Substitutions in a minibinder against a PUA-like protein

The target is a PUA-like protein, or possibly one domain of it: MKQLGFVSELIPLVLSGEKTITWRRQPYDFDILPGDVLEFVESVTRKPFARAKIVSVNNTTFGGMRHEDKEGHEKFVSEEEMYRTYSGYFGYSVTGSSLVKVIKFKLI

The starting minibinder is: QAGGKIMSAEAGLILDKYALYVANEAKKYPVDDEKLKKVFDEVFYIFAELAAKLSLEELEKAAEEIFSGILEEIKSGKLSESNQ

Predicted starting complex, target first:
């Protein structure tokens, strides 16, 4: 079963149903497709905490994301904070032109 | 991450575009997805070092060469499952 990691701080949001969308670096999550059942794990410990079905996958850029790509994602106080956060995750300075994979999921 | 260095947006885009091309081509072969992801991690580390030293034009050429080599490994079966 394919696995998808979440940092500990986001797990409560996933379990509550508040978080239904995750944004990933396109080359690393190339193998995730709509209809897949994934095991959600904590990123460091790899301990499972949920299972989910992938509802949709949208490959786009950060600047090209629409409302529906963001409505189930945790919010940022600013665009600058968002880019700074994802620059840390991706390992390069993220901008509106940077590639992103938008994954919508539903817990099962 | 790659020694605490953060590449420019332009260098990151070069890397991700080539990696995506290889990932898409890899679908035609019996590739172990986890092995391929580990190769991308290694390349990202190397590329962060190169980005500190090379122009974007030189990085593009390096990316083309590195990712062509990875595609050759995929085609030869070196990244298949059970390859110990």
């Amino acid at each position: 079963m394919k696995q998808l990691g979440f940092v500990s701080e986001l797990i409560p949001l996933v379990l509550s149903g508040e978080k239904t969308i995750t944004w990933r670096r396109q080359p690393y999550d190339f193998d995730i497709l709509p209809g897949d059942v994934l095991e959600f794990v904590e990123s460091v410990t790899r301990k499972p905490f949920a299972r989910a079905k992938i509802v949709s996958v949208n490959n786009t850029t950060f600047g090209g994301m629409r409302h529906e790509d963001k409505e189930g994602h945790e919010k940022f106080v600013s665009e600058e904070e968002m880019y700074r956060t994802y620059s840390g995750y991706f390992g390069y300075s993220v901008t509106g032109s940077s590639l992103v994979k938008v994954i919508k999921f539903k817990l099962i | 991450q790659a020694g605490g260095k953060i590449m420019s947006a332009e260098a990151g885009l070069i890397l991700d575009k080539y990696a995506l091309y290889v990932a898409n081509e890899a679908k035609k072969y019996p590739v172990d997805d986890e092995k391929l992801k580990k190769v991308f991690d290694e390349v990202f580390y190397i590329f962060a070092e190169l980005a500190a030293k090379l122009s974007l034009e030189e990085l593009e050429k390096a990316a083309e060469e590195i990712f062509s080599g990875i595609l050759e490994e995929i085609k030869s079966g070196k990244l298949s499952e059970s390859n110990q």

All structures and binding outcomes described here are computed, not measured.

1. D16W comes out far behind the starting design in the prediction. Binder Asp16 forms a salt bridge with target Arg25, hydrogen bonds to Tyr92 and rests against Pro27. The tryptophan candidate cannot be placed reliably on the target, probably because a bulky, uncharged ring cannot reproduce that polar arrangement.

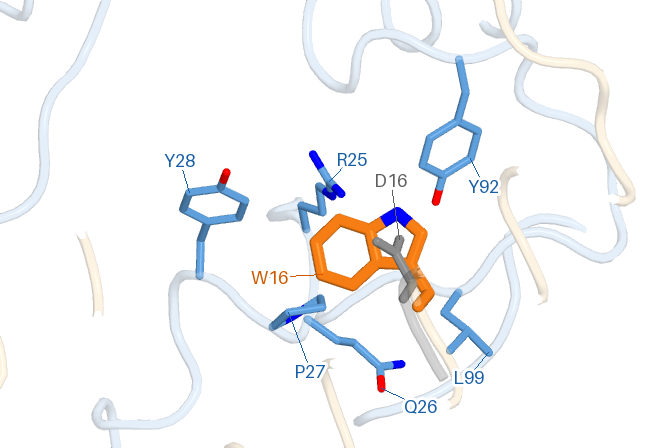
D16W laid onto the earlier pose near target Arg25, Pro27 and Tyr92, with the old side chain gray, the new one orange and target residues blue. Only one of the repeated predictions is pictured each time, with dashes for its possible hydrogen bonds; the text counts only contacts that most of the models share.

2. With D32K, computed binding goes up. Neither side chain at this binder loop position touches the target consistently, so contacts do not explain the gain. Reversing the charge may suit the acidic target stretch around Asp29 and Asp31. This candidate becomes the parent, the design on which further substitutions are made.

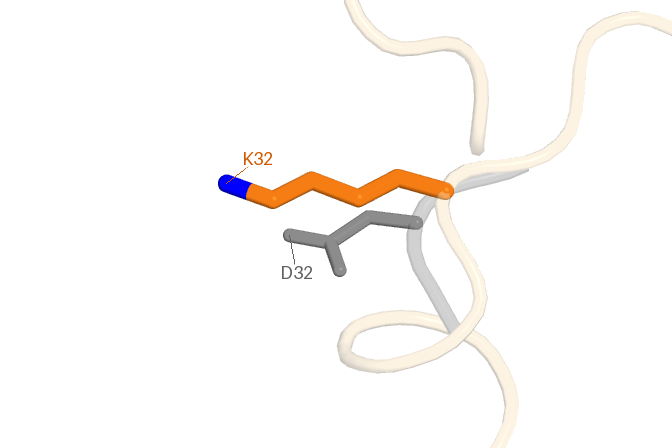
D32K, with no target residue close enough to be drawn.

3. L13M leaves computed binding about level. Leu13, in the binder's first helix, lies against target Leu99, whereas methionine only grazes Ser97. The binder's hydrogen bonding also shifts, with Asp41 losing its bond to target Tyr28. The Leu99 contact seems dispensable here, and the parent stays.

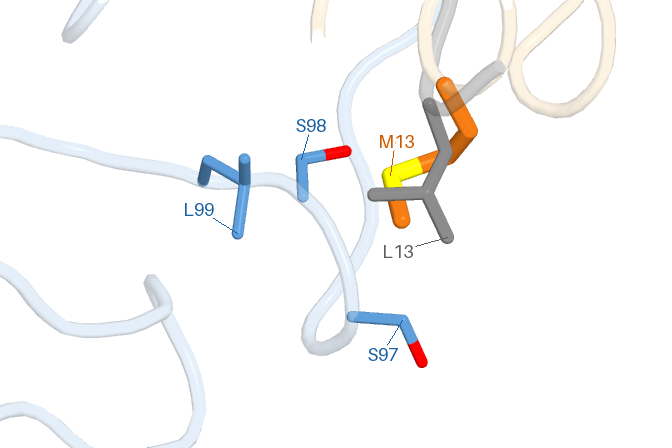
L13M beside target Ser97, Ser98 and Leu99.

4. S8V sends computed binding sharply down. Binder Ser8 only brushes target Tyr92 and Ser93, yet the valine candidate has no dependable docking position. Such light contacts explain little. A branched side chain may disturb the loop where neighbouring Met7 bonds to the target backbone.

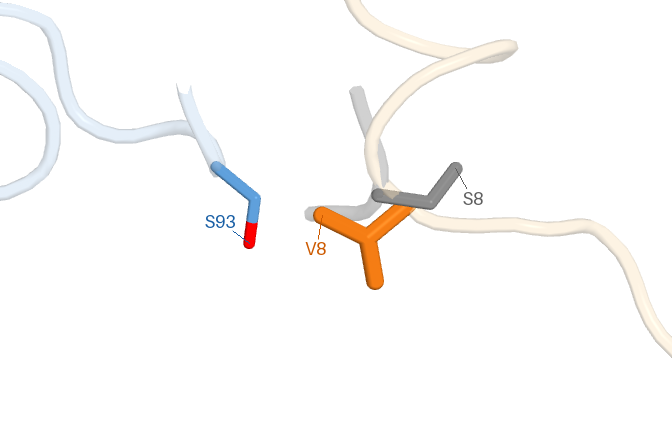
S8V laid onto the parent's pose, next to target Ser93.

5. K37Y finishes roughly even with the parent in the prediction. Lys37, in the binder's second helix, lies against target Phe30 and forms a salt bridge with Asp31. Tyrosine gives up the bridge but contacts Tyr28 and Phe30 and hydrogen bonds to the backbone of Asp29 and Phe30. The exchange appears to balance, and lysine is retained.

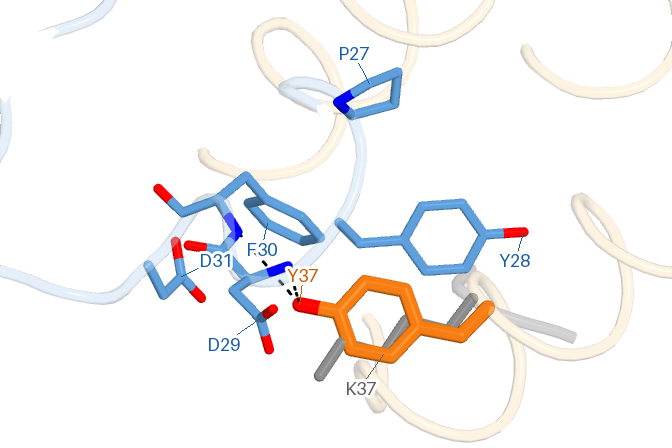
K37Y with target Tyr28, Asp29, Phe30 and Asp31.

6. G12W falls far behind in the prediction. Binder Gly12 makes only glancing contact with target Tyr92, and with tryptophan there the complex is no longer well defined. The first helix probably passes too close to the target to admit a large ring.

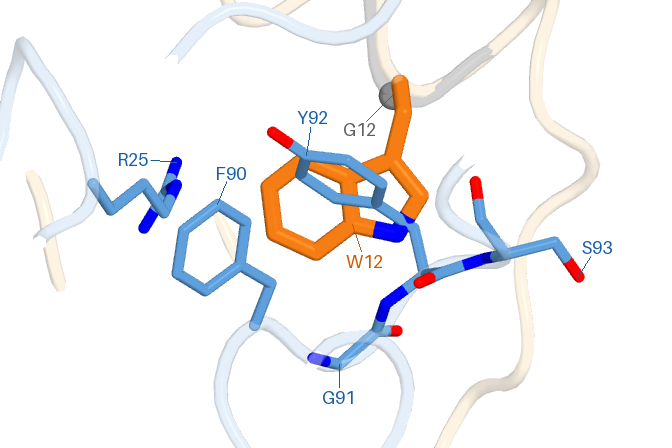
G12W laid onto the parent's pose, near target Phe90, Gly91 and Tyr92.

7. For F44K, computed binding drops steeply. Binder Phe44 lies against target Gly91, where the absence of a side chain can let a flat ring approach the backbone. The lysine candidate finds no convincing fit, plausibly because a flexible, charged chain is a poor replacement for that ring.

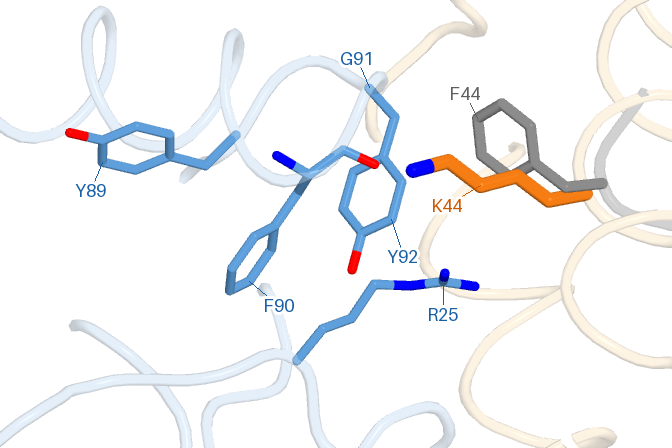
F44K laid onto the parent's pose, near target Arg25, Phe90 and Gly91.

8. D16P comes out behind by a wide margin in the prediction, and its position on the target is uncertain. Proline cannot make the binder aspartate's bonds to target Arg25 and Tyr92. It also lacks a backbone amide hydrogen, so it may distort the first helix.

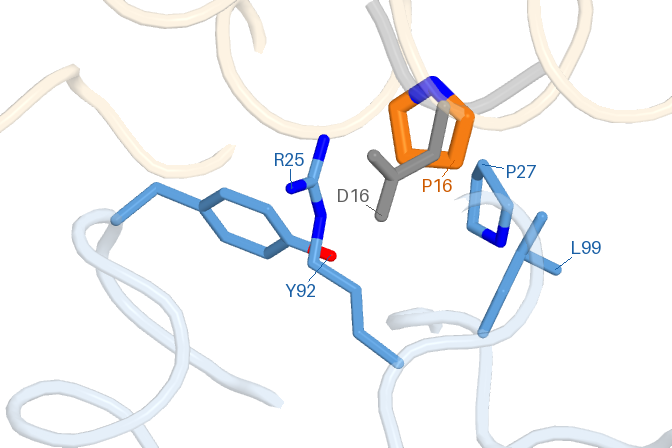
D16P laid onto the parent's pose, with target Arg25, Pro27 and Tyr92.

9. L20Q brings a large fall in computed binding. Binder Leu20 covers target Gln26 and Pro27. Glutamine still reaches Pro27 but not Gln26, and binder Met7 loses a backbone hydrogen bond to target Ser93. The likely problem is that a polar amide makes a poor partner for the nonpolar proline ring.

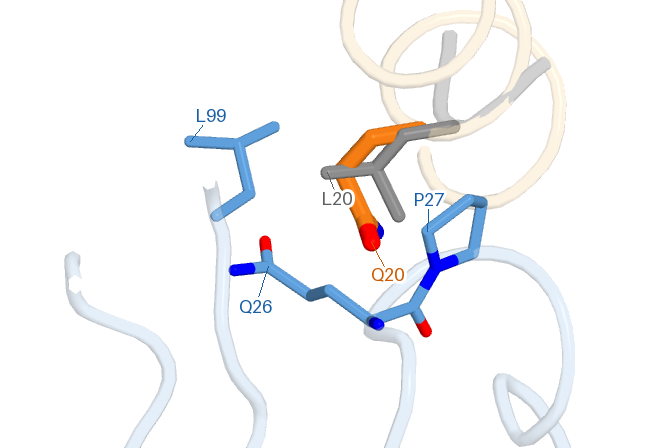
L20Q beside target Gln26, Pro27 and Leu99.

10. L15W comes out behind in the prediction. Binder Leu15 just skims target Arg25, and tryptophan adds only a faint touch on Tyr92. Among several rearrangements nearby, binder Asp16 loses its salt bridge with Arg25. The larger ring seems to disturb a valuable neighbour while contributing little itself.

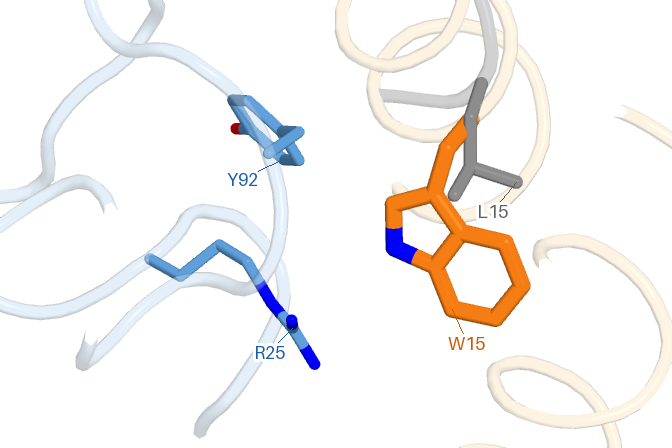
L15W near target Arg25 and Tyr92.

11. Computed binding goes a long way down with F44I. Isoleucine contacts target Tyr28 instead of Gly91, and binder Leu20 comes away from target Pro27. Taken with the lysine result, this suggests that position 44 needs the shape and reach of the phenyl ring, beyond simple hydrophobicity.

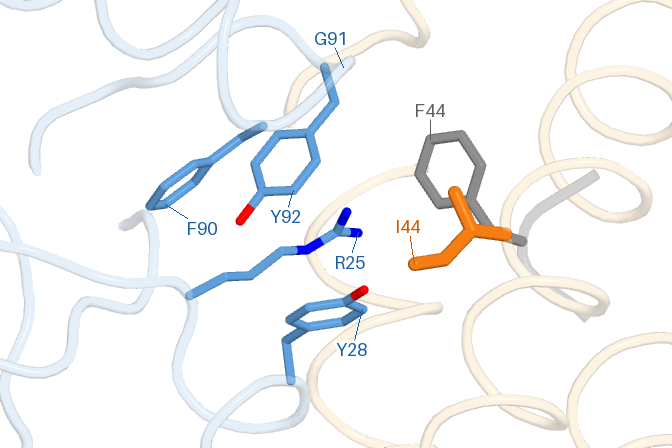
F44I with target Tyr28, Gly91 and Tyr92.

12. A23W lowers computed binding. Binder Ala23 touches target Phe30, and tryptophan reaches both Phe30 and Asp31. However, binder Asp33, Leu36 and Lys37 all lose their contact with Phe30. The big ring apparently displaces the side chains that had been cradling it.

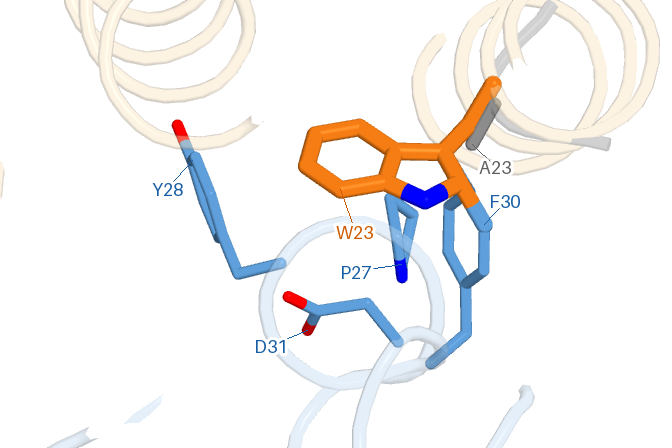
A23W beside target Phe30 and Asp31.

13. A19R lands far behind the parent in the prediction. Binder Ala19 sits against target Pro27, while the arginine candidate has no trustworthy bound arrangement. A positive charge so near target Arg25 would be expected to repel it.

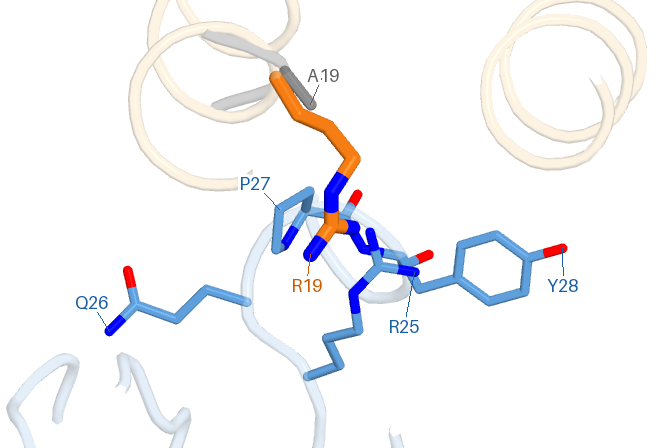
A19R laid onto the parent's pose, near target Arg25 and Pro27.

14. With D16L, computed binding falls heavily, and the binder cannot be positioned with any certainty. Leucine is much closer to aspartate in size than tryptophan is, but offers nothing polar to target Arg25 or Tyr92. Bulk alone is therefore unlikely to explain the losses at this position.

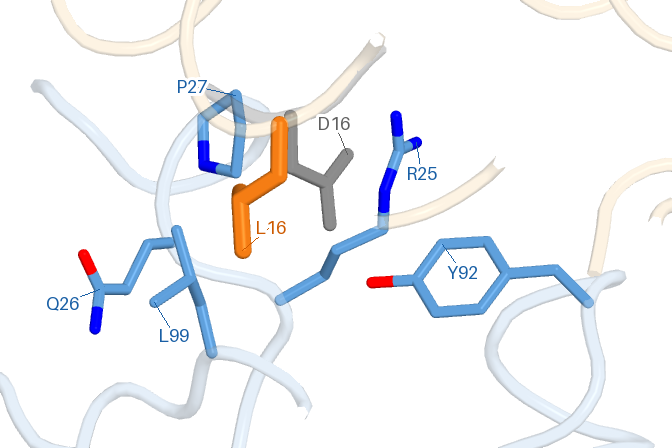
D16L laid onto the parent's pose, among target Arg25, Pro27, Tyr92 and Leu99.

15. L36K trails the parent in the prediction. Binder Leu36 rests against target Phe30, whereas lysine makes no lasting contact, and binder Lys37 loses its salt bridge with target Asp31. Despite the acidic residues nearby, this position seems better used as a hydrophobic wall for Phe30.

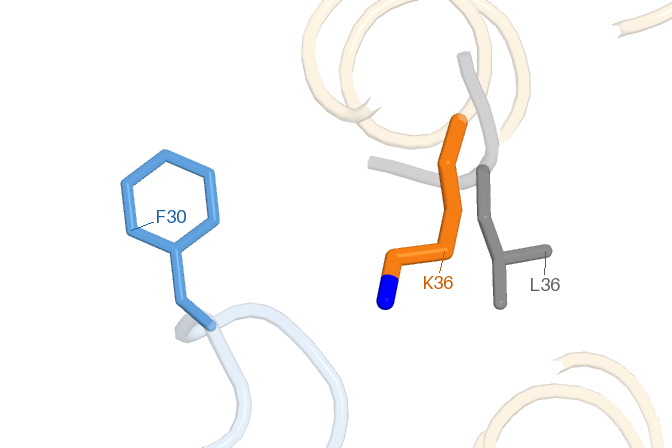
L36K next to target Phe30.

16. D16N takes computed binding far down, again without a reliable placement on the target. Asparagine keeps nearly the shape of the binder's aspartate and can still hydrogen bond, but it is neutral. This is the clearest sign that the negative charge facing target Arg25 matters.

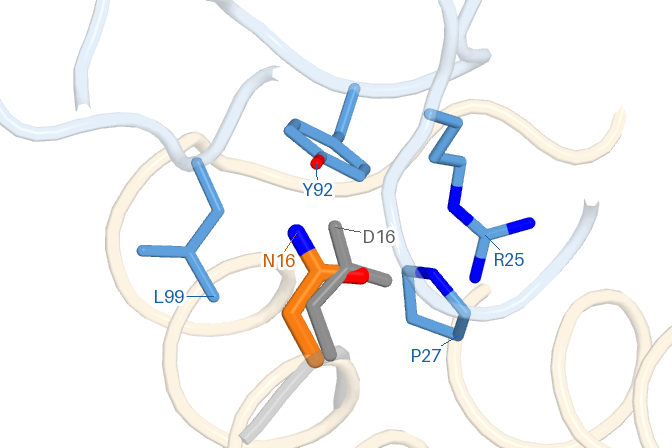
D16N laid onto the parent's pose, with target Arg25, Pro27 and Tyr92.

17. A19E comes out ahead in the prediction. Glutamate keeps the alanine's contact with target Pro27 and adds a salt bridge to Arg25, while binder Lys37 gains one with target Asp29. Since a long side chain evidently fits, the contrast with arginine points to charge as the deciding property. The parent now carries D32K/A19E.

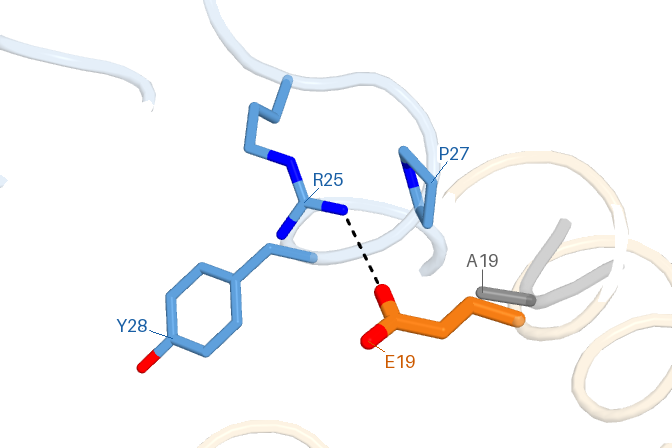
A19E with target Arg25, Pro27 and Tyr28.

18. A23V raises computed binding. Like alanine, valine touches target Phe30, but it leaves in place the neighbouring contacts that tryptophan disrupted. Binder Phe40 gains contact with target Tyr28 and Lys37 closes in on Asp31, although Leu20 leaves Gln26. A modest increase in nonpolar volume probably fills the space more snugly, and the substitution is kept.

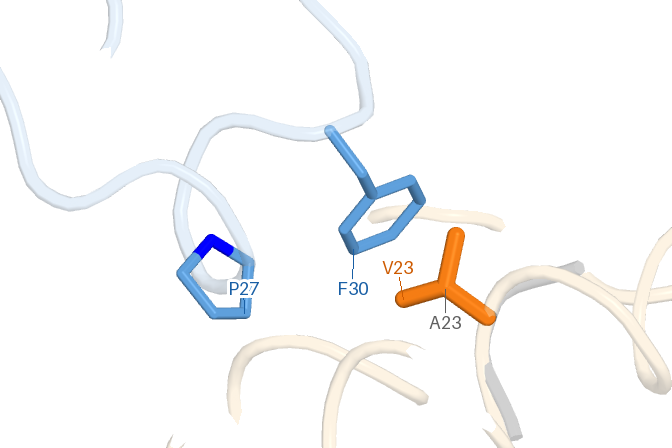
A23V beside target Pro27 and Phe30.

The best design overall carries D32K/A19E/A23V and comes out far ahead of the start in the prediction, with a confidently modelled interface: QAGGKIMSAEAGLILDKYELYVVNEAKKYPVKDEKLKKVFDEVFYIFAELAAKLSLEELEKAAEEIFSGILEEIKSGKLSESNQ

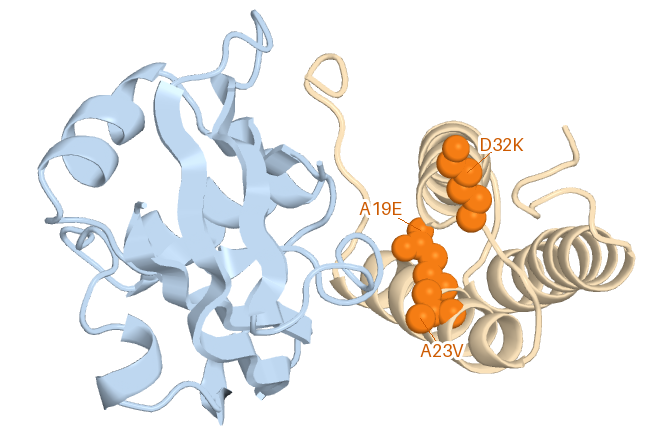
The whole final complex, with the target pale blue, the binder pale orange and side chains that differ from the start as orange spheres.

The predictions favor a binder that meets target Arg25 with negative charge. Binder Asp16, which also hydrogen bonds to target Tyr92, tolerates none of the replacements tried, and Glu19 adds to the pairing. Around the target's rings they favor nonpolar side chains of the right size: binder Leu20 on Pro27, and Val23 and Leu36 on Phe30. The binder's Phe44 is best left aromatic against target Gly91.

The modelled interface is completed by binder Phe40 and Asp41 at target Tyr28, and by the backbone of Met7 at target Gly91 and Ser93, though these positions are untested. Binder position 37 can offer either lysine to the acidic target loop or tyrosine to its rings and backbone, and lysine is preferred over aspartate at 32 even without direct contact.

The predictions argue against removing the binder's charge at 16, putting positive charge at 19, 36 or 44, or making 20 polar. They also disfavor valine at 8 and tryptophan at 12, 15 or 23, where a small or light contact does not appear to mean spare room.